An arginine on a strand of the target, a lipoate–protein ligase from Methanosarcinales, meets both chains of an antibody Fv. Around it lie further charged residues, a tyrosine-bearing loop and alanine-containing helices.

Target: MSRRIGLYKSRGGLIRCEVTLDRDRIRDIILSGDFFLYPEDALIHVTDALYGLSIRSREALVRAIENVYAEYGIISPGCEPADFVSAIRDAIKEENEGVTGEWMSGV

Starting antibody: VH: EVQLLESGGRLVQPGGSLTLSCAASGFTFSNYTMSWLRQAPGKGLEWVSGIQWRNDRPYYAASVKGRFTISRDNSKNTLYLQMNSLTADDTAVYYCAKDGDSLRQFSYFDYWGQGTLVTVSS VL: DIQMTQSPSTLSASVGDRVNITCRASQSIIDDLAWYQQKPGKAPKFLMYKASNLNTGVPSRFSGSGSGTEFTLTISSLQPDDFATYYCQHTLIAPLTFGQGTKVEIK

Co-folded model of the target and the binder:
């Protein structure tokens, strides 16, 4: 499994995504950047909600983050659930283009 | 072989509380998401709640959210469902089920227990 | 929440008949669909995952097809052991939901 990095500039700051996939499923994900999330543990809840979801369904990824926002009362000025998904989709763009492939061994 | 055995189902008054247990064996319990499902008499299947293995993150159907609490004890290979504020609509056979794919948030339920009956009646 | 709708609710057929059961999702679930068989007084039995992948030990007369919003379970030659109720279930994102079931009765 190889780590992918994506970036997305939201109105509220740069979102950086580091994602590891097993086939089409999110195995691990780290979100970072200069966006603001409240409460202080909000980011953990967002990343926990994405584990094991398919990257093939943008709607499911957005819905998972929206559900966490509602459940924990998350506030993120200038950042929306869809913005985090845009960073994830940026991380996987080259994977979806076919022949560019990923390193499976030696890397 | 995988075995799941539910217990704790009984007759309860409306507004009452009840805890269900599911004893698991034959697999590495801590590596799998677990769920509770139910089936009211003569009705179809309904997913009630699930708990992820990686972080013990709980999920609930809208019909039970705020009233039910799922938990697990990996040292005892046991899944729990605490049910509060019960109503007649909660009358059902409750099944414990193992998720079949630990790489997914949820997948399919490859093994089911035999069920335990909860009856909510005056 | 994703709603799953099965048709027909009840189906009567003879041994040897080809049987089709349809499952429709209220939004795309890609191929994240499982099928179950349940006999009276028993717990459900897992049949297949990802719309078309048979569980170990399931007879080859069972097959599944579909993606997106419409799925079909087919029994190519109905056997006496196949008298049961069949349920579909999406596995895309919590909350998970089932179809209402299709009862297959042998004439």
């Amino acid at each position: 499994m190889s780590r992918r990095i994506g970036l997305y500039k939201s109105r509220g700051g740069l979102i950086r995504c580091e994602v590891t996939l097993d086939r089409d499923r999110i195995r691990d994900i780290i979100l970072s950047g200069d966006f603001f999330l409240y409460p202080e543990d909000a980011l953990i809840h967002v990343t926990d909600a994405l584990y094991g979801l398919s990257i093939r369904s943008r709607e499911a990824l957005v819905r998972a983050i929206e559900n966490v926002y509602a459940e924990y009362g998350i506030i993120s000025p200038g950042c929306e659930p869809a913005d985090f998904v845009s960073a994830i989709r940026d991380a996987i763009k080259e994977e979806n283009e076919g022949v560019t492939g990923e390193w499976m061994s030696g890397v | 072989e995988v075995q799941l055995l539910e217990s704790g189902g009984r007759l309860v008054q409306p507004g009452g509380s009840l805890t269900l247990s599911c004893a698991a064996s034959g697999f590495t319990f801590s590596n799998y998401t677990m769920s509770w499902l139910r089936q009211a008499p003569g009705k179809g299947l309904e997913w009630v709640s699930g708990i992820q293995w990686r972080n013990d993150r709980p999920y609930y159907a809208a019909s039970v959210k705020g009233r039910f609490t799922i938990s697990r004890d990996n040292s005892k290979n046991t899944l729990y469902l605490q049910m509060n504020s019960l109503t007649a609509d909660d009358t059902a056979v409750y099944y414990c089920a193992k998720d079949g794919d630990s790489l997914r948030q949820f997948s399919y339920f490859d093994y089911w227990g035999q069920g335990t009956l909860v009856t909510v009646s005056s | 929440d994703i709603q799953m709708t099965q048709s027909p609710s009840t189906l009567s057929a003879s041994v040897g008949d080809r049987v089709n059961i349809t499952c429709r999702a209220s939004q795309s679930i890609i191929d994240d669909l499982a099928w179950y068989q349940q006999k009276p007084g028993k717990a459900p039995k897992f049949l297949m995952y990802k719309a078309s992948n048979l569980n170990t030990g399931v007879p080859s007369r069972f097959s599944g097809s579909g993606s997106g919003t419409e799925f079909t379970l087919t029994i190519s030659s109905l056997q006496p052991d196949d008298f049961a109720t069949y349920y579909c279930q999406h596995t895309l994102i919590a909350p998970l939901t089932f179809g209402q079931g299709t009862k297959v009765e042998i004439k």

All structures and changes in binding here are computed, and none is measured in the lab. Numbering runs sequentially along each chain. Residues marked VH or VL belong to the antibody, and all others to the target. The parent is the best design so far.

## Design 1

A quick check on VH N55A with VL D32N: gain, loss or wash?

Prediction: a large loss.

In the parent, VH Asn55 of CDR-H2 hydrogen-bonds to Asp48, and VL Asp32 of CDR-L1 forms a salt bridge with Arg25, the strand arginine. Alanine cannot make that hydrogen bond, and asparagine has no charge. Either could matter, but the variant finds no reliable pose to inspect.

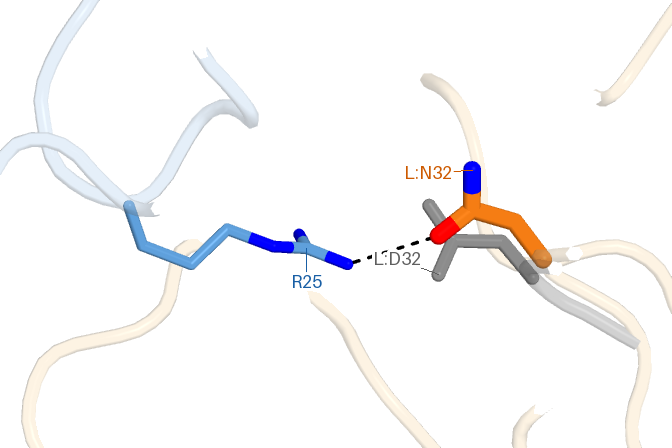
VL D32N near Arg25, with the old side chain gray, the new one orange and the target's residues blue. Each close-up shows one of several predicted models, with close polar atoms joined by dashes; the text follows the consensus of the predictions, so the two can differ.

## Design 2

Can VH N55V with VH Y59F out-bind the parent?

Prediction: no, it falls short.

Valine offers Asp48 no hydrogen bond, while phenylalanine removes the hydroxyl from a CDR-H2 tyrosine that only grazes Asp48 and Ala49. The new pose is uncertain, though the lost bond is a plausible cause.

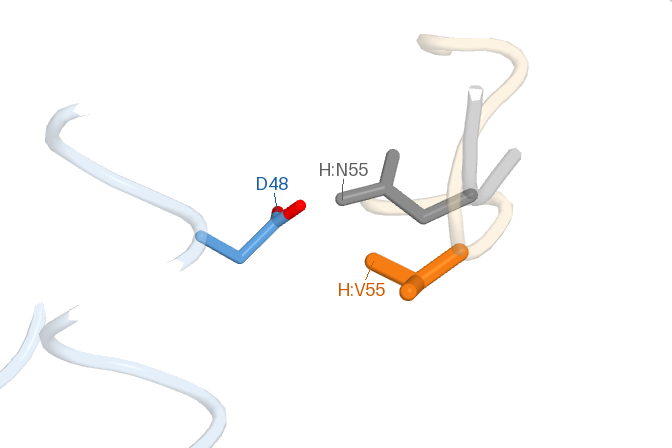
VH N55V near Asp48.

## Design 3

With VH Y59A and VH L103A, would the complex be more or less stable?

Prediction: less stable.

VH Leu103 in CDR-H3 rests against Arg27, and VH Tyr59 sits at the edge of the interface. Two alanines remove considerable bulk, but with no dependable pose and both changed together, neither can be singled out.

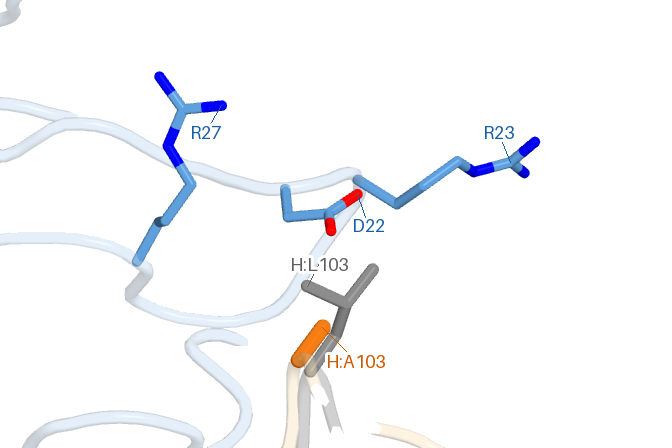
VH L103A with Asp22, Arg23 and Arg27.

## Design 4

Compared with the parent, do VH S102P and VH R104D improve binding?

Prediction: yes, greatly.

VH Arg104 in CDR-H3 lies against Arg25, positive beside positive. Aspartate keeps the contact and turns likely repulsion into a salt bridge. Proline gives up serine's faint touch on Tyr51 but may stiffen the loop, so the credit cannot be divided. VL Asp31 also gains a salt bridge with Arg56. Both replacements carry forward.

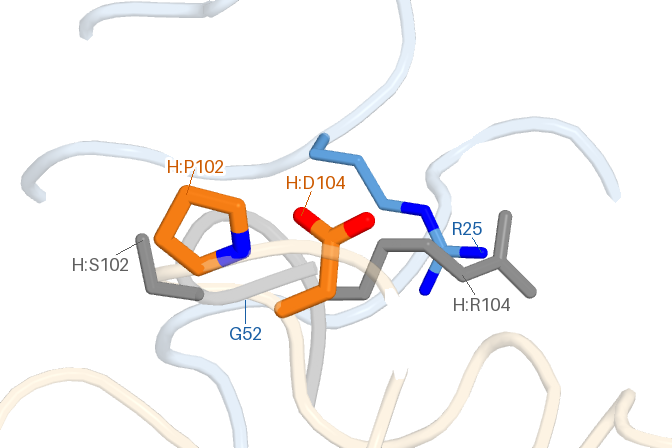
VH R104D and VH S102P with Arg25 and Gly52.

## Design 5

Do VH Q105E and VL K50L damage the interface?

Prediction: yes, binding likely suffers badly.

VH Gln105 in CDR-H3 hydrogen-bonds to the backbone of Ala49, Tyr51 and Gly52 and lies against Leu53. Glutamate's side chain cannot donate hydrogen bonds to backbone carbonyls. In CDR-L2, leucine removes an unfavorable neighboring charge for Arg56, but also the salt bridge from VL Lys50 to Asp24. No trustworthy pose emerges to test these explanations.

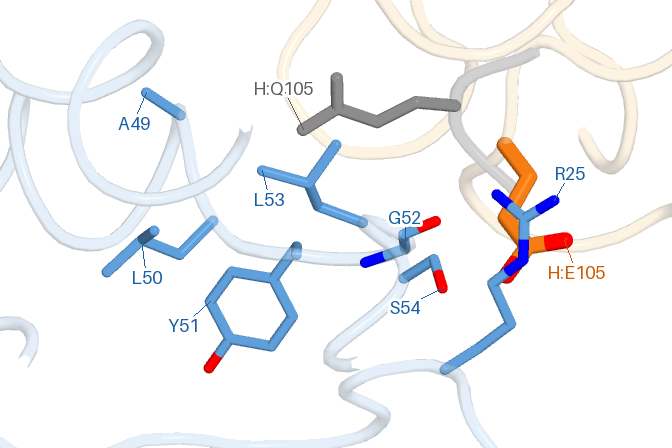
VH Q105E, laid onto the parent's pose, with Arg25 and the stretch from Ala49 to Ser54.

## Design 6

Is binding preserved, improved or reduced after VH R57W and VH D104Q?

Prediction: sharply reduced.

VH Arg57 in CDR-H2 touches Ala49 and pairs with Glu71, while VH Asp104 pairs with Arg25. Both salt bridges become impossible, and a rigid tryptophan may be hard to accommodate. The variant's placement remains unresolved.

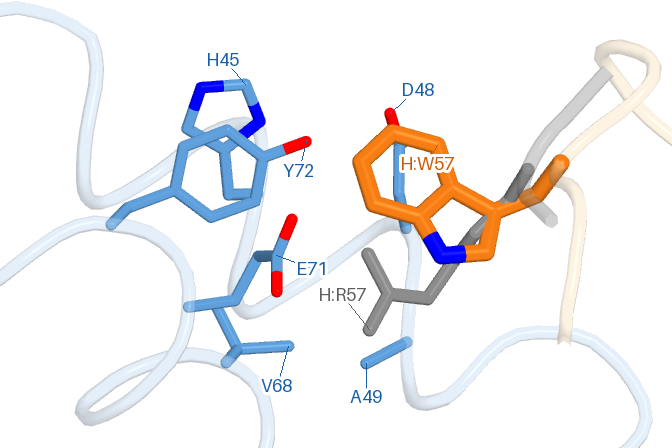
VH R57W near Asp48, Ala49 and Glu71.

## Design 7

VH R57W with VL L92Y: gain, loss or wash?

Prediction: a heavy loss.

VL Leu92 in CDR-L3 leans on Ala60, a small nonpolar contact that tyrosine may crowd. Again there is no convincing pose. Tryptophan now features in two losses, which makes it suspect, although it never appears alone.

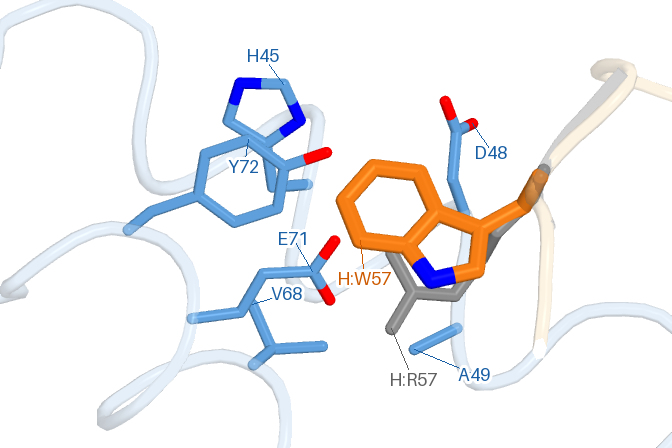
VH R57W, laid onto the parent's pose, near Asp48, Ala49 and Glu71.

## Design 8

Can VH N55L with VH D104E out-bind the parent?

Prediction: no, it falls far short.

Glutamate retains the salt bridge with Arg25. Leucine still touches Asp48 but cannot hydrogen-bond to it, placing a greasy group beside a charge. Salt bridges from VH Arg57 to Glu71 and VL Asp32 to Arg56 also disappear. Leucine seems the likelier culprit, though the longer acid could shift the fit.

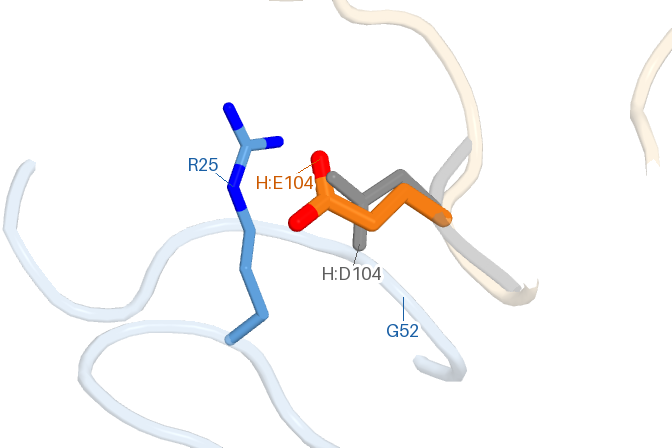
VH D104E with Arg25 and Gly52.

## Design 9

Would VH N55K and VL I30E make the complex more or less stable?

Prediction: much less stable.

On paper, lysine complements Asp48, and glutamate complements Arg56, which VL Ile30 in CDR-L1 touches along with Ser57. Yet the variant settles into no credible pose. Opposite charges may be of little use when side-chain length and shape do not fit.

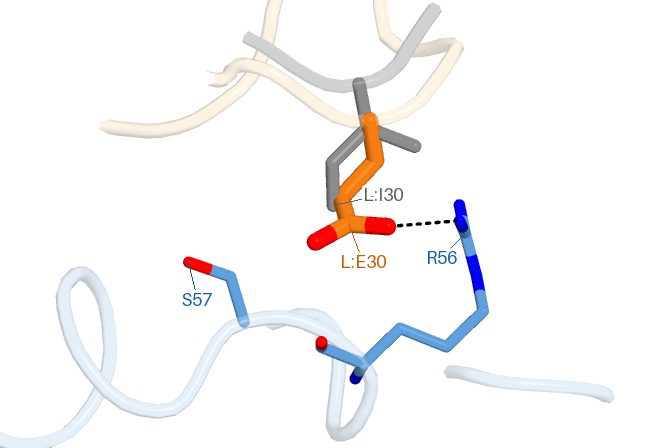
VL I30E near Arg56 and Ser57.

## Design 10

Does the version with VH R54Y and VH Y59H bind better than the parent?

Prediction: no, binding declines steeply.

In this parent, VH Arg54 of CDR-H2 forms a salt bridge with Asp48 and a hydrogen bond with Tyr51. Tyrosine touches both but makes neither bond. Histidine loses a glancing contact with Ala49, and VL Lys50 parts from Asp24. Contact alone seems a poor substitute for the arginine's polar bonds.

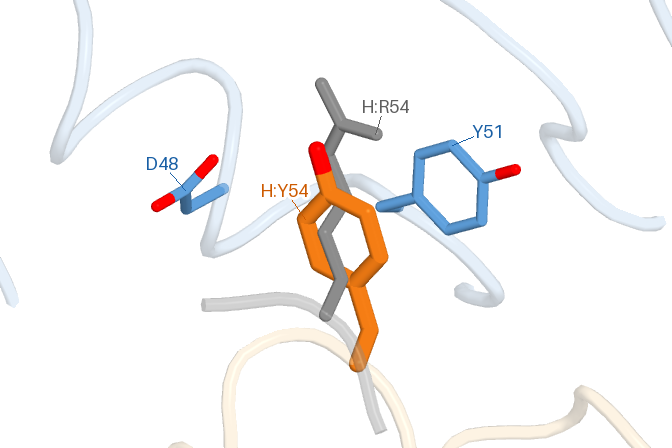
VH R54Y with Asp48 and Tyr51.

## Design 11

Do VH L103A and VL I30T harm the interface?

Prediction: no, they likely benefit binding.

Alanine trades leucine's contact with Arg27 for one with Asp22, and nearby VH Asp101 gains a salt bridge with Arg23, perhaps because the loop has more room. Threonine keeps isoleucine's contact with Arg56 and adds a hydrogen bond. The same alanine appears in Design 3's loss, so its companions evidently matter. Both replacements join the parent.

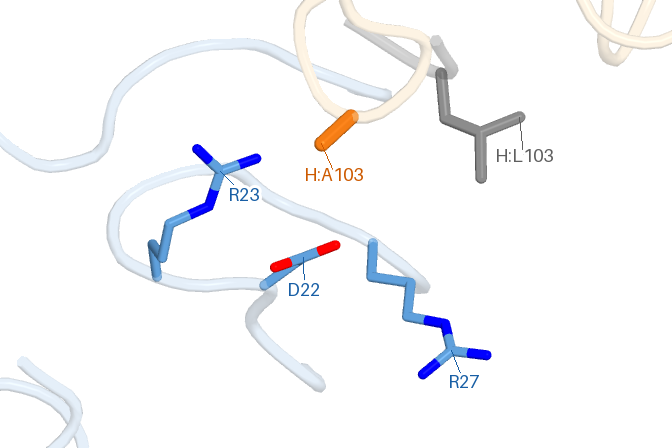
VH L103A with Asp22, Arg23 and Arg27.

## Design 12

Is binding preserved, improved or reduced following VH T33N and VH F109L?

Prediction: preserved.

Neither position, in CDR-H1 and CDR-H3 respectively, keeps a lasting contact with the target before or after. Elsewhere, VH Gln105 loses two hydrogen bonds and VL Ile93 reaches Leu53, changes that may offset each other. The parent stays.

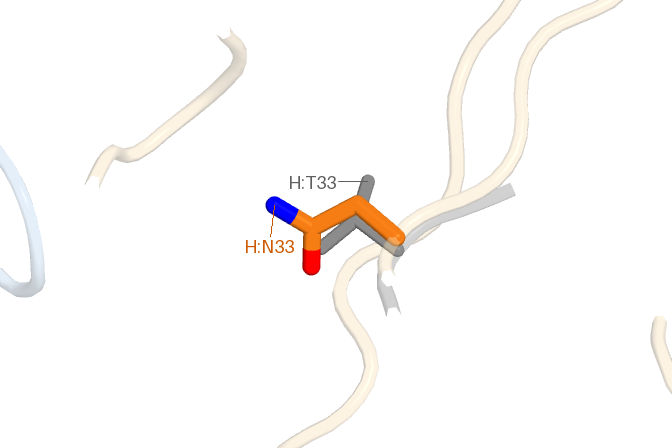
VH T33N, with no target residue close enough to draw.

## Design 13

VH R54H with VL D31G: gain, loss or wash?

Prediction: a loss.

VH Arg54 now pairs with Asp28 and hydrogen-bonds to the Arg27 backbone. The shorter histidine keeps only its contact with Tyr51. Glycine erases the salt bridge from VL Asp31 in CDR-L1 to Arg56, and VL Thr30 loses its hydrogen bond there. A new link from VH Lys65 to Glu71 apparently cannot compensate.

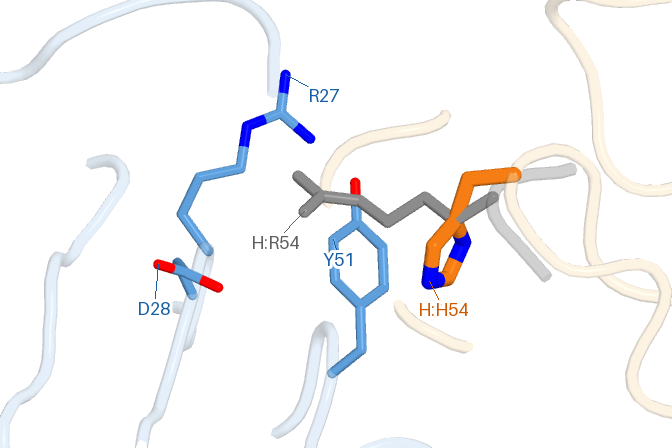
VH R54H with Arg27, Asp28 and Tyr51.

## Design 14

Can VH R57S with VH D104H out-bind the parent?

Prediction: yes, it can.

Here VH Arg57 lies against Asp48 and Ala49 without a salt bridge. Serine merely brushes Asp48, perhaps making room, as VH Asn55 regains its hydrogen bond and framework VH Lys65 pairs with Glu71. Histidine stays against Arg25, exchanging the salt bridge for a hydrogen bond, so an acid is apparently not essential there. Both replacements are kept.

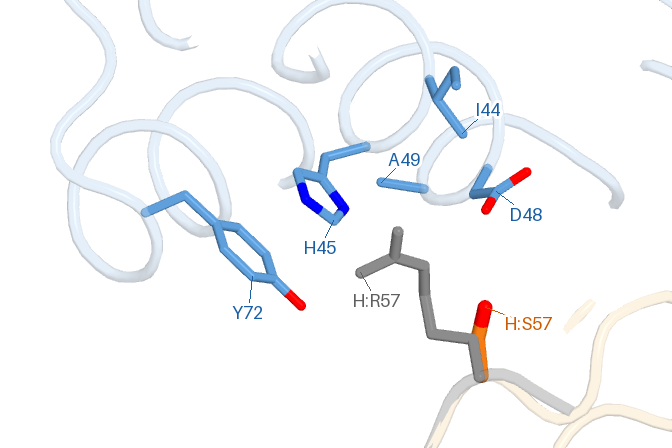
VH R57S near Asp48, Ala49 and Tyr72.

## Design 15

With VH A103Y and VL T30E, would the complex be more or less stable?

Prediction: far less stable.

Tyrosine contacts Arg27 instead of Asp22. Glutamate leaves Arg56 to hydrogen-bond with Ser57, landing near the like-charged Glu59. Salt bridges to Arg23, Asp24 and Arg25 vanish, suggesting that bulk, repulsion or both displace the antibody.

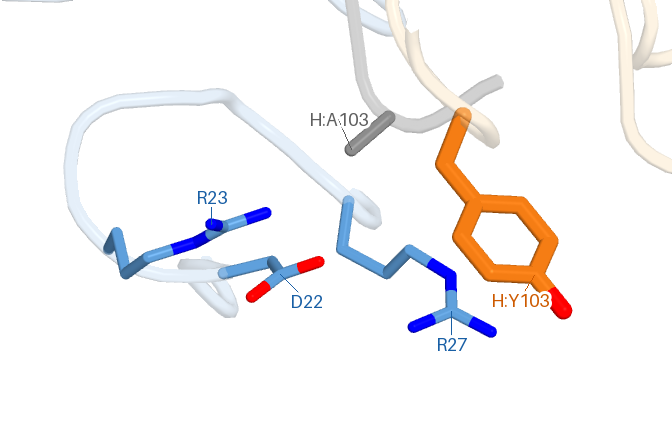
VH A103Y with Asp22, Arg23 and Arg27.

## What the target wants

Design 14 is the best overall, with a confidently modelled interface and far better predicted binding than the start. It carries VH R57S, S102P, L103A and R104H, plus VL I30T.

Final antibody: VH: EVQLLESGGRLVQPGGSLTLSCAASGFTFSNYTMSWLRQAPGKGLEWVSGIQWRNDSPYYAASVKGRFTISRDNSKNTLYLQMNSLTADDTAVYYCAKDGDPAHQFSYFDYWGQGTLVTVSS VL: DIQMTQSPSTLSASVGDRVNITCRASQSITDDLAWYQQKPGKAPKFLMYKASNLNTGVPSRFSGSGSGTEFTLTISSLQPDDFATYYCQHTLIAPLTFGQGTKVEIK

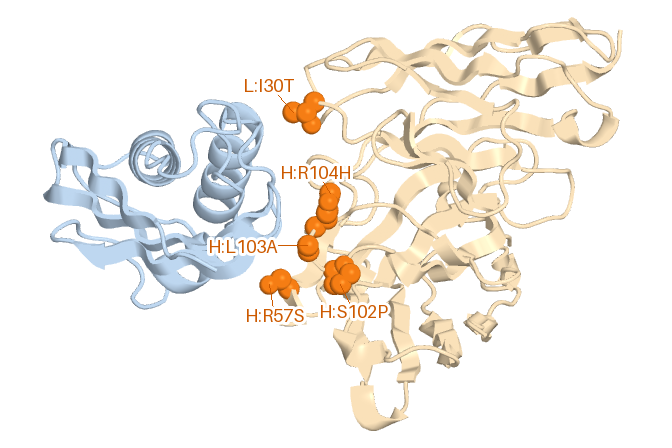
The final complex, with the target pale blue, the antibody pale orange and the changed side chains as orange spheres.

Because replacements come in pairs, the lessons for single positions are inferences. The predictions favor aspartate or histidine at VH 104 against Arg25, beside proline at VH 102. They also favor small residues at VH 57 and VH 103, and threonine at VL 30.

The best design keeps a network of charge pairs: VH Arg54 with Asp28, VH Lys65 with Glu71, VH Asp101 with Arg23, VL Asp31 with Arg56, VL Asp32 with Arg25 and VL Lys50 with Asp24. VH Asn55 hydrogen-bonds to Asp48, and all four designs replacing it fare worse. VH Gln105 holds the backbone around Tyr51, while VL Leu92 and VL Ile93 supply aliphatic contacts at the Ala60 helix.

The predictions argue against arginine at VH 104, glutamate at VL 30, large aromatics at VH 57 or VH 103, and trading the polar bonds of VH Arg54 or VH Asn55 for contact alone.